Editing a minibinder against a Streptomycetaceae AAA+ ATPase

The target is an ORC1/DEAH AAA+ ATPase domain-containing protein from Streptomycetaceae.

Target sequence: MTAASYQYVDLPDASVVTTRALLTARDNITDTVDARAMMCIHGGAGFGKTLAVNICLRELENEDVRKITFRARPTARAVRYELFTALDLAGEPPRHPSEFDRLLKTALAERPRTFLVDEAQWLNGEAFEYFRYLWDEPSTQLAIIFVGGEGCHTVLRREPMLSSRVFIWQHFTRLTPSEVLEAIPLFHPVWADTDPDDITFADQHAAHGNFRAWAQLTAHTRTALARTGRPRADRELLRWAFSRLA

Starting binder: RKLVNFDFPSKNGRVRAIPFLSDDDNSENFELKEKYQEKFVDFLDDADDDEYKEFRKDLADIIAQFLKAYKKGDEEALEEAEEKFEDFVEKYVQ

The two are predicted to dock like this:
Amino acid sequence: MTAASYQYVDLPDASVVTTRALLTARDNITDTVDARAMMCIHGGAGFGKTLAVNICLRELENEDVRKITFRARPTARAVRYELFTALDLAGEPPRHPSEFDRLLKTALAERPRTFLVDEAQWLNGEAFEYFRYLWDEPSTQLAIIFVGGEGCHTVLRREPMLSSRVFIWQHFTRLTPSEVLEAIPLFHPVWADTDPDDITFADQHAAHGNFRAWAQLTAHTRTALARTGRPRADRELLRWAFSRLA
Amino acid sequence: RKLVNFDFPSKNGRVRAIPFLSDDDNSENFELKEKYQEKFVDFLDDADDDEYKEFRKDLADIIAQFLKAYKKGDEEALEEAEEKFEDFVEKYVQ
Repeated sequence: MTAASYQYVDLPDASVVTTRALLTARDNITDTVDARAMMCIHGGAGFGKTLAVNICLRELENEDVRKITFRARPTARAVRYELFTALDLAGEPPRHPSEFDRLLKTALAERPRTFLVDEAQWLNGEAFEYFRYLWDEPSTQLAIIFVGGEGCHTVLRREPMLSSRVFIWQHFTRLTPSEVLEAIPLFHPVWADTDPDDITFADQHAAHGNFRAWAQLTAHTRTALARTGRPRADRELLRWAFSRLA
Repeated sequence: RKLVNFDFPSKNGRVRAIPFLSDDDNSENFELKEKYQEKFVDFLDDADDDEYKEFRKDLADIIAQFLKAYKKGDEEALEEAEEKFEDFVEKYVQ
């Protein structure tokens, strides 16, 4: 699997770069799964959270990982339906909440599982409480990794019944300037021969340590190099690429 | 008793939410954090990568035991987990 297929844009020849955040996430996710605990990964859009978590969870060879992604604020019923789907349960979802709860608890008792709950900033306190309710059940064997924007961190920290069950918090931030210089040449061949000062210039004026922004800039720069036949990205070409990002 | 935890942030950015059992939400929780604050932070600041890895593994095992006992409401298992936690503290934060 190439990094381009799950890195923000469809970008040929991109590589997964082992950042300090990825190494830290590997440790934290391993510890959370081993403990059957809860974890919260939070940070701004494009800082690499979802990619890092997906890579780390794939490295867990014998772990049954179920991904749940929210795209809008769910009702309690919607949370149950997403779990029904993520667990690949047969038949029709139960209409009655108590029967649904029993079905989900029975399914989660069968074997250890890890929920990856992505875009968790969409969840309110009631939705988080439903995950805690399932996790607290004596028979369930569940680890939960919440991944999202800063809103999910705020809700989880504010509620004592939730925060007391979150044993690892990881904040994803922008790449530092030194991290950019180390990571970007490894990220894509477009940058391998680029002057480090020009990489710094692009970061300062366009990408600002954001991996999504760097992926977008890389795609435009790759196109510009192909069209112009230039041997490497320079400042003139980068200024053109910046205009494509706006 | 209730499961509570505290973050012990270090200068090198190593941090864990370290769990405790507490009878009270307020004053006892502050006392537990104060009791271990400097010791855990000092260890986390000074540990090399191998020591930190061992610390993480030991803590995850204790957390797993705590959570299993807590979910079952098993008072004997909770007492065993608490004893293992005290052994963990002695191992890492004299």

All structures and binding changes described here come from computational prediction, and none has been measured.

The first candidate makes two edits in the binder's first strand, p.Asn5Pro and p.Asp7Ala. Asn5 hydrogen-bonds to the backbone of target Ser164 and Val166, while Asp7 forms a salt bridge with target Arg157. According to the prediction, this variant binds worse than the starting design, which remains our reference, the best design so far. Pro5 still rests against Ser164, but neither new side chain can replace the polar bonds, which probably explains the loss.

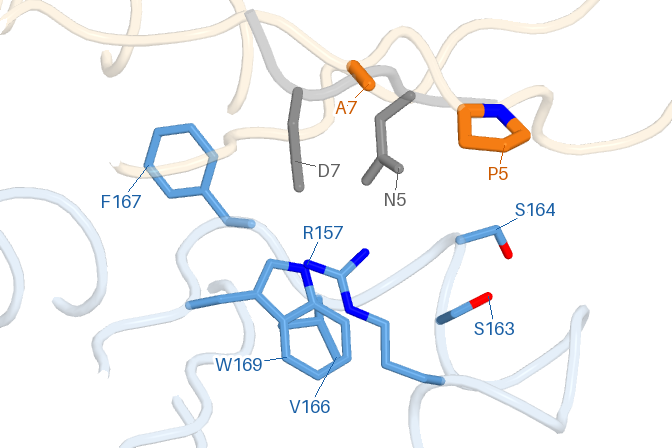
The edits p.Asn5Pro and p.Asp7Ala near target Arg157, Ser164 and Val166, with old side chains in gray, new ones in orange and target residues in blue. In every panel, a dashed line is a polar contact in that particular model; the discussion ignores those that don't recur across predictions.

Next, p.Asn5Tyr is paired with p.Lys71Gly. Lys71, in the binder's second helix, lies against target Trp135, Asp136 and Pro138 and hydrogen-bonds to the nearby backbone. If we introduce both, we see much looser predicted binding, with no reliable placement of the binder. Glycine removes the lysine's reach and tyrosine may crowd the site of Asn5, so either could be responsible.

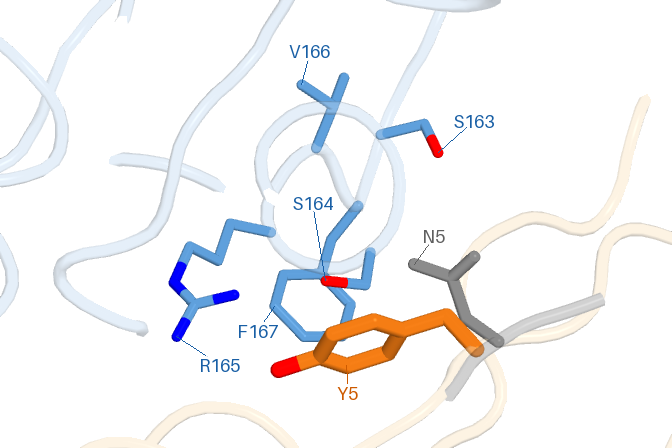
The edit p.Asn5Tyr, overlaid on the reference pose beside target Ser163 to Phe167.

Another candidate combines p.Leu3Glu, p.Asp7Glu and p.Arg56Lys. Leu3 grazes target Ser164, Asp7 pairs with target Arg157, and Arg56, in the second helix, forms salt bridges with target Asp27 and Asp31. In simulations, this variant is predicted to bind far less favorably than the reference and finds no convincing pose. The edits at 7 and 56 preserve charge, but salt bridges also depend on geometry, which may have suffered.

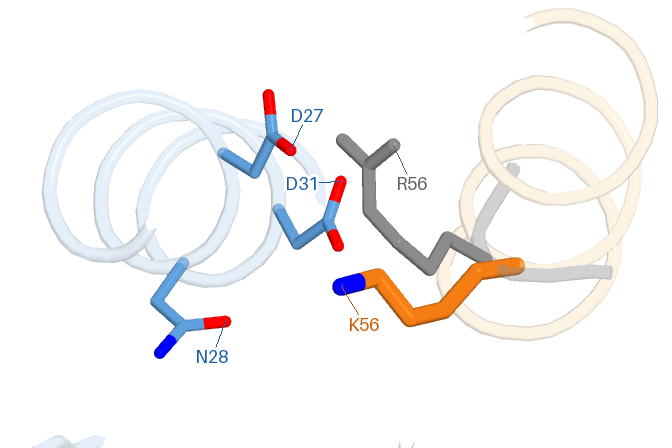
The edit p.Arg56Lys beside target Asp27, Asn28 and Asp31.

We now try p.Leu3Glu with p.Tyr70Leu and p.Lys72Leu. In the second helix, Tyr70 hydrogen-bonds to target Arg165 and Lys72 brushes target Pro138. With these edits, the binder is predicted to bind less readily. Leu72 settles against Pro138, but Glu3 makes only glancing contact and Leu70 has no hydroxyl for Arg165. The pose shifts and binder Asn5 loses its bonds, so the losses plausibly outweigh the gain.

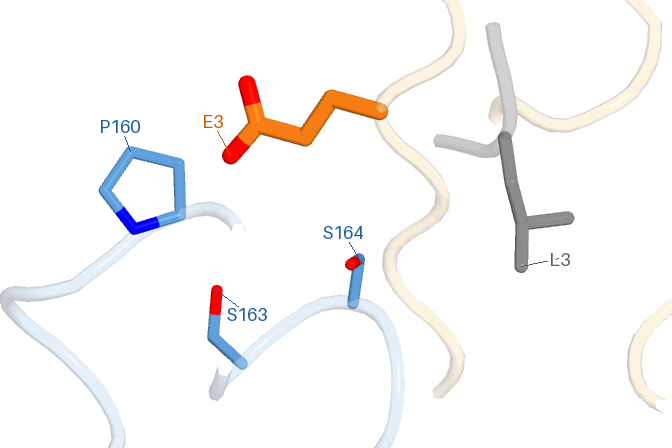
The edit p.Leu3Glu near target Pro160, Ser163 and Ser164, with the reference binder overlaid on the variant's pose.

Consider p.Ala64Gly with p.Gln65Lys, both in the second helix. Ala64 sits against target Ala35, and Gln65 has no lasting contact. Here is what the pair does: it raises predicted affinity, and this candidate becomes the reference. Gly64 only skims Ala35 and Lys65 finds no steady partner, so the contacts do not explain the gain.

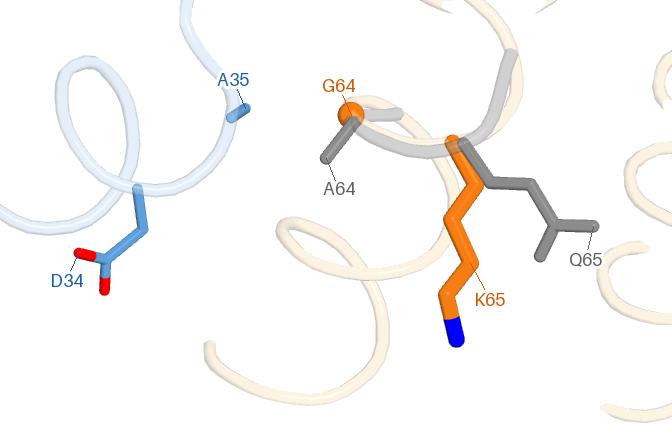
The edits p.Ala64Gly and p.Gln65Lys near target Asp34 and Ala35.

On that background come p.Arg16Ile, p.Ala60Val and p.Leu67Ile. Arg16, in the second strand, bonds with target Asn28 and Asp31 and lies against Ile168. In the second helix, Ala60 meets target Asp31 and Leu67 meets target Ala37 and Trp135. The prediction has this variant binding far worse than the reference. Ile67 keeps the same partners, Ile16 loses steady contact, and Val60 also reaches target Asp34 and Ala35. Lost bonds at 16 or extra bulk at 60 could be the cause.

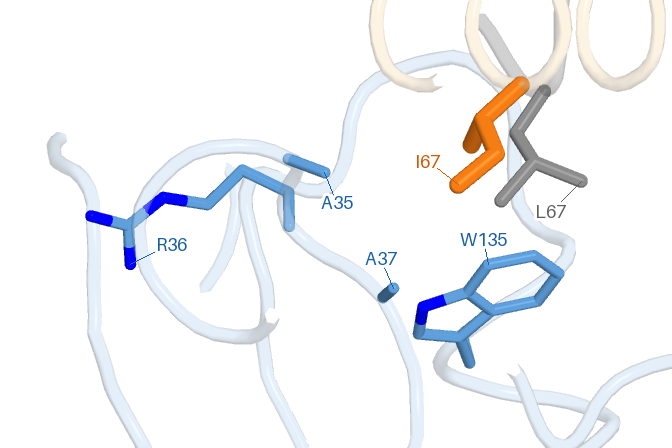
The edit p.Leu67Ile among target Ala35, Arg36, Ala37 and Trp135.

The single edit p.Tyr52Phe removes a hydroxyl from a second-helix residue with no steady target contact. When we introduce it, we see tighter predicted binding, and it joins the reference. Phe52 has no steady contact either, so any benefit is presumably indirect, perhaps through the binder's own packing.

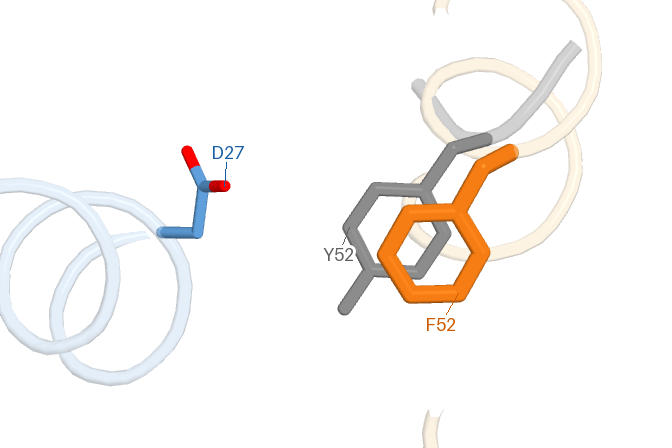
The edit p.Tyr52Phe near target Asp27.

The edit p.Asn12Arg changes a binder loop residue that lightly touches target Thr24. In the modelled complex, this variant binds far less favorably than the reference, and its position is uncertain. So light a contact does not explain this, though asparagine often supports tight turns that arginine suits less well.

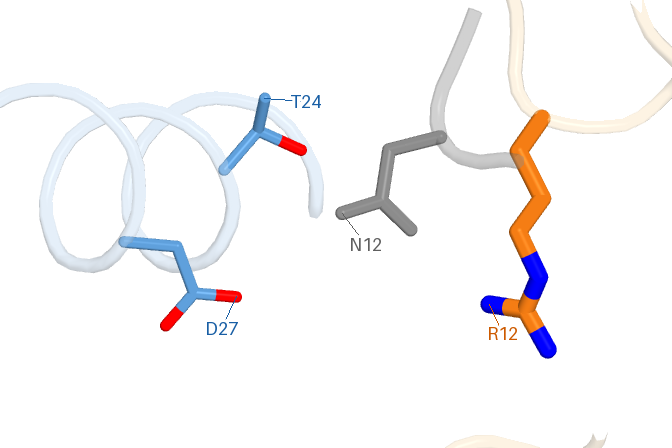
The edit p.Asn12Arg, overlaid on the reference pose near target Thr24 and Asp27.

Back in the second helix, p.Ile63Phe accompanies p.Lys72Gln. Ile63 leans on target Phe167, and Lys72 grazes target Pro138. So edited, the binder is expected to bind less readily. Gln72 behaves much like the lysine, and Phe63 adds contact with target Ala37, but binder Leu3 and Tyr70 both lose hold of target Arg165. The larger ring may disturb its neighbors.

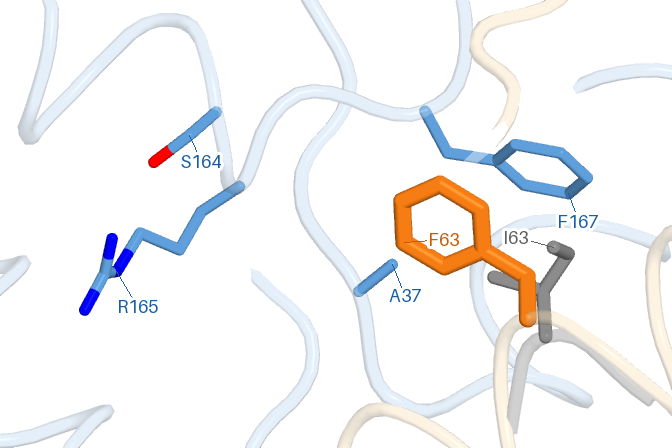
The edit p.Ile63Phe among target Ala37, Ser164, Arg165 and Phe167.

Now p.Asp7Ala appears alone, at the residue that pairs with target Arg157. Its effect is to lower predicted affinity sharply. The binder adopts a different pose, with Ala7 just brushing target Ser164 and Arg165. This suggests that a polar partner for Arg157 helps position the first strand.

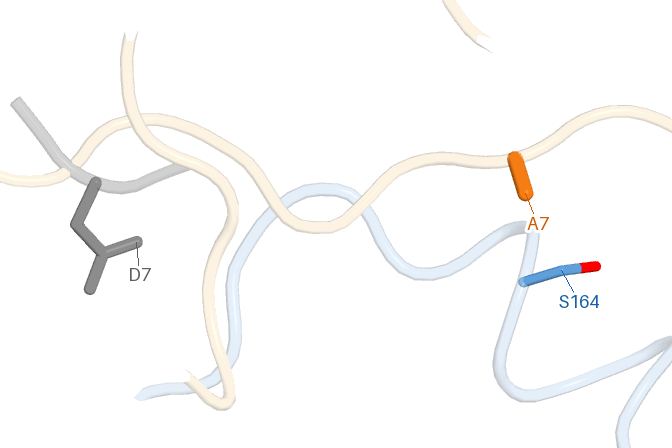
The edit p.Asp7Ala near target Ser164, with the reference binder overlaid on the variant's pose.

The following candidate carries p.Leu3Asp and p.Val15Ile. In the current reference, Leu3 rests on target Ser164 and Arg165, while Val15, in the second strand, lies against target Trp169 and pairs with it backbone to backbone. According to the prediction, the variant binds far worse. The pose shifts, neither new residue holds a contact, and binder Asn5 loses its bonds to target Ser163 and Ser164. A short, charged side chain at 3 or a bulkier one at 15 may unseat the strands.

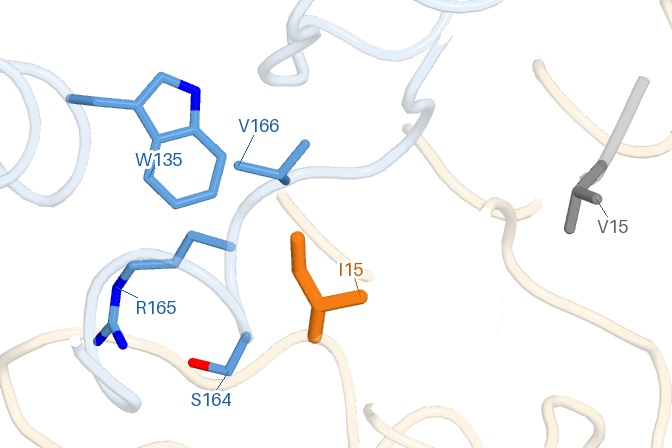
The edit p.Val15Ile, shown with target Trp135 and Ser164 to Val166, with the reference binder overlaid on the variant's pose.

Next are p.Leu3Ile and p.Arg56Lys, changing the leucine against target Ser164 and Arg165 and the arginine that bridges target Asp27 and Asp31. With both in place, we see much looser predicted binding and no dependable pose. Lysine may span the aspartates less well than arginine's broad guanidinium group, but both candidates containing it also change Leu3, so the cause stays open.

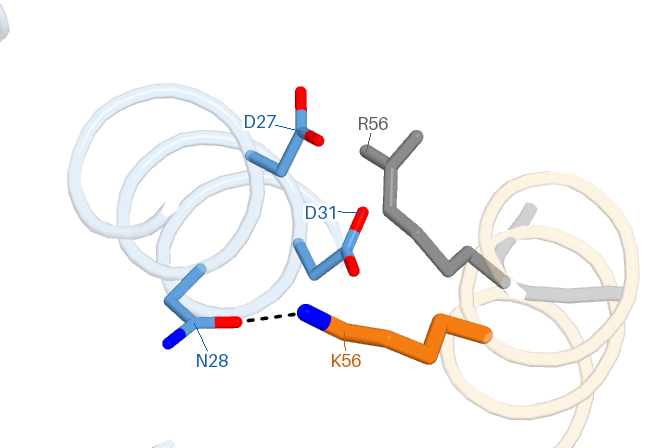
The edit p.Arg56Lys facing target Asp27, Asn28 and Asp31.

The edit p.Leu59Val shortens a second-helix side chain that contacts target Phe167. In simulations, this variant is expected to bind far less favorably than the reference and cannot be placed with confidence. Valine probably falls short of the aromatic ring, and its branching close to the backbone also suits a helix less well.

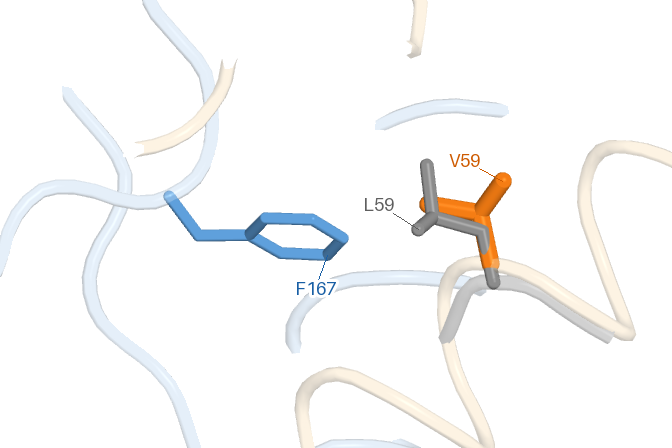
The edit p.Leu59Val beside target Phe167.

Three strand edits follow: p.Leu3Val, p.Asn5Tyr and p.Arg16Met. Leu3 and Asn5 hold the target stretch from Ser163 to Val166, and Arg16 reaches target Asn28, Asp31, Phe167 and Ile168. The edited binder is predicted to bind much less readily, with no trustworthy pose. The earlier candidate with Tyr5 behaved similarly, which casts suspicion on the tyrosine without isolating it.

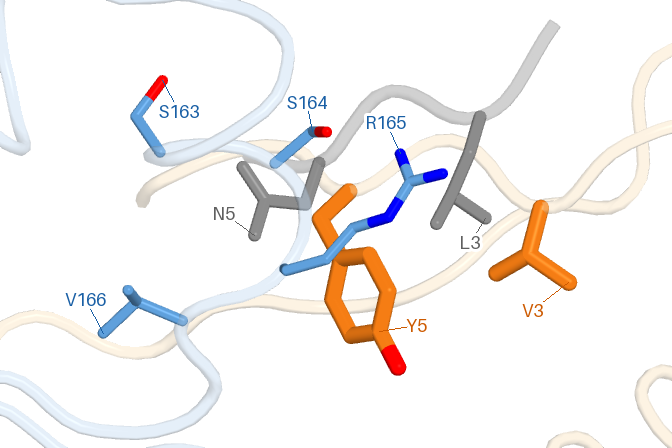
The edits p.Asn5Tyr and p.Leu3Val beside target Ser163 to Val166.

Another candidate brings together p.Leu3Gly, p.Ala17Leu and p.Lys71Leu. Leu3 lies on target Ser164 and Arg165, Ala17 in the second strand pairs with the backbone of target Phe167, and Lys71 bonds to the backbone of target Trp135 and Thr140. Together the edits greatly lower computed affinity. In a different pose, Gly3 has no lasting contact, Leu17 only grazes target Asp31, and Leu71 lies against target Trp135, Ser164 and Arg165. Losing both the strand pairing and the lysine's bonds is a likely reason.

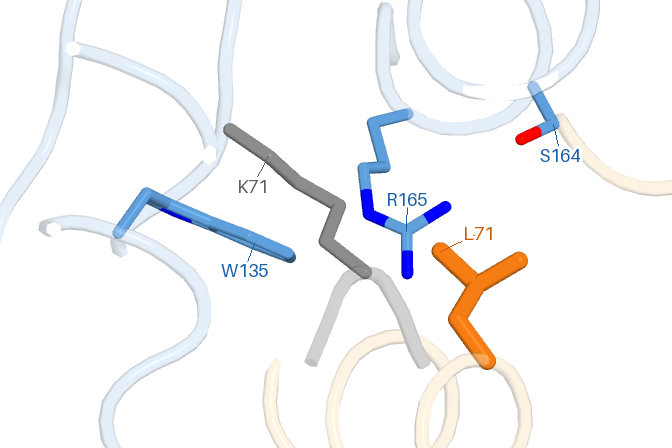
The edit p.Lys71Leu near target Trp135, Ser164 and Arg165, with the reference binder overlaid on the variant's pose.

We then take p.Ala60Val by itself, where the alanine sits against target Asp31. The prediction is that it binds far worse than the reference. Val60 adds contact with target Phe167, but the pose shifts, binder Arg16 leaves that ring, and binder Asn5 loses its bonds to target Ser164 and Val166. There seems to be too little room here for valine.

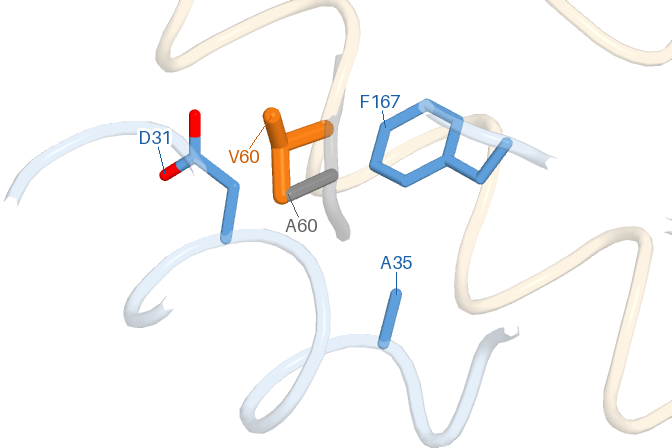
The edit p.Ala60Val among target Asp31, Ala35 and Phe167.

The same p.Ala60Val is now combined with p.Gly64Trp and p.Tyr70Val. Gly64 skims target Ala35, and Tyr70 bonds to target Arg165. If we introduce all three, we see far looser predicted binding and no settled pose. Valine at 60 was already costly alone, and the bulky tryptophan and lost hydroxyl may add to the problem.

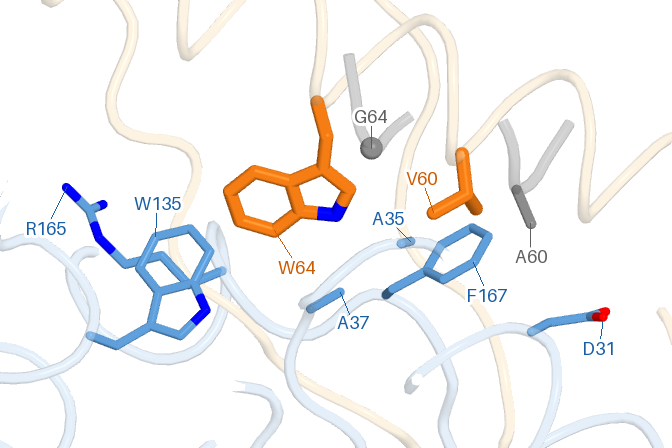
The edits p.Ala60Val and p.Gly64Trp, overlaid on the reference pose near target Asp31, Ala35 and Phe167.

The next candidate carries p.Asp7Gln, p.Arg16Phe and p.Leu67Phe. Asp7 pairs with target Arg157, Arg16 bonds with target Asn28 and Asp31, and Leu67 touches target Ala37 and Trp135. In simulations, this variant is predicted to bind more favorably, and it becomes the reference. Gln7 holds Arg157 through a hydrogen bond, Phe16 gives up the polar bonds but stays against target Ile168, and Phe67 extends its contacts to target Arg165. Binder Asn12 now engages target Arg20 and Thr24, while Asn5 releases target Ser164 and Val166. Better nonpolar packing may outweigh the lost bonds, though no single edit can be credited.

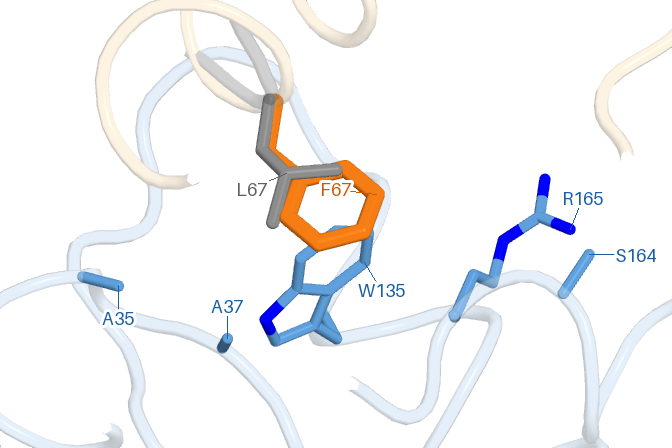
The edit p.Leu67Phe among target Ala35, Ala37, Trp135, Ser164 and Arg165.

This candidate is the best overall, with a confidently modelled interface and far better predicted binding than the start. It carries p.Asp7Gln, p.Arg16Phe, p.Tyr52Phe, p.Ala64Gly, p.Gln65Lys and p.Leu67Phe.

Final binder: RKLVNFQFPSKNGRVFAIPFLSDDDNSENFELKEKYQEKFVDFLDDADDDEFKEFRKDLADIIGKFFKAYKKGDEEALEEAEEKFEDFVEKYVQ

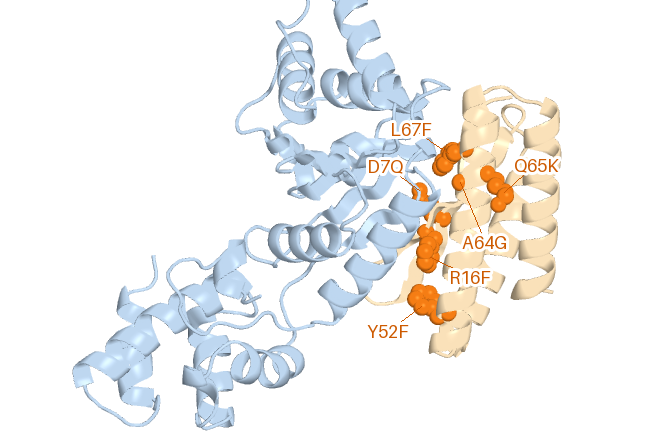
The final complex, with the target in pale blue, the binder in pale orange and side chains that differ from the start as orange spheres.

For this target, the predictions favor a binder that pairs a strand with its backbone and lays a helix alongside. Binder Gly13, Val15 and Ala17 pair with target His171, Trp169 and Phe167, while binder Asn12 and Arg14 hold target Thr24 and Asn28. In the first strand, the favored residues are leucine at 3, asparagine at 5 and a polar partner for target Arg157 at 7, which need not be charged.

Along the binder's helix, the predictions favor Arg56 for target Asp27 and Asp31, Leu59 and Ile63 against target Phe167, and small residues at 60 and 64. Tyr70 supplies a hydroxyl for target Arg165, and Lys71 reaches the target backbone around Trp135. The best design also has phenylalanine at 16, 52 and 67, though only the one at 52 was tested alone.

The clearest things to avoid, each predicted to be very costly by itself, are alanine at 7, arginine at 12, and valine at 59 or 60. Tyrosine at 5, lysine at 56 and replacements for Leu3 or Lys71 are also disfavored, but only on evidence from combined edits.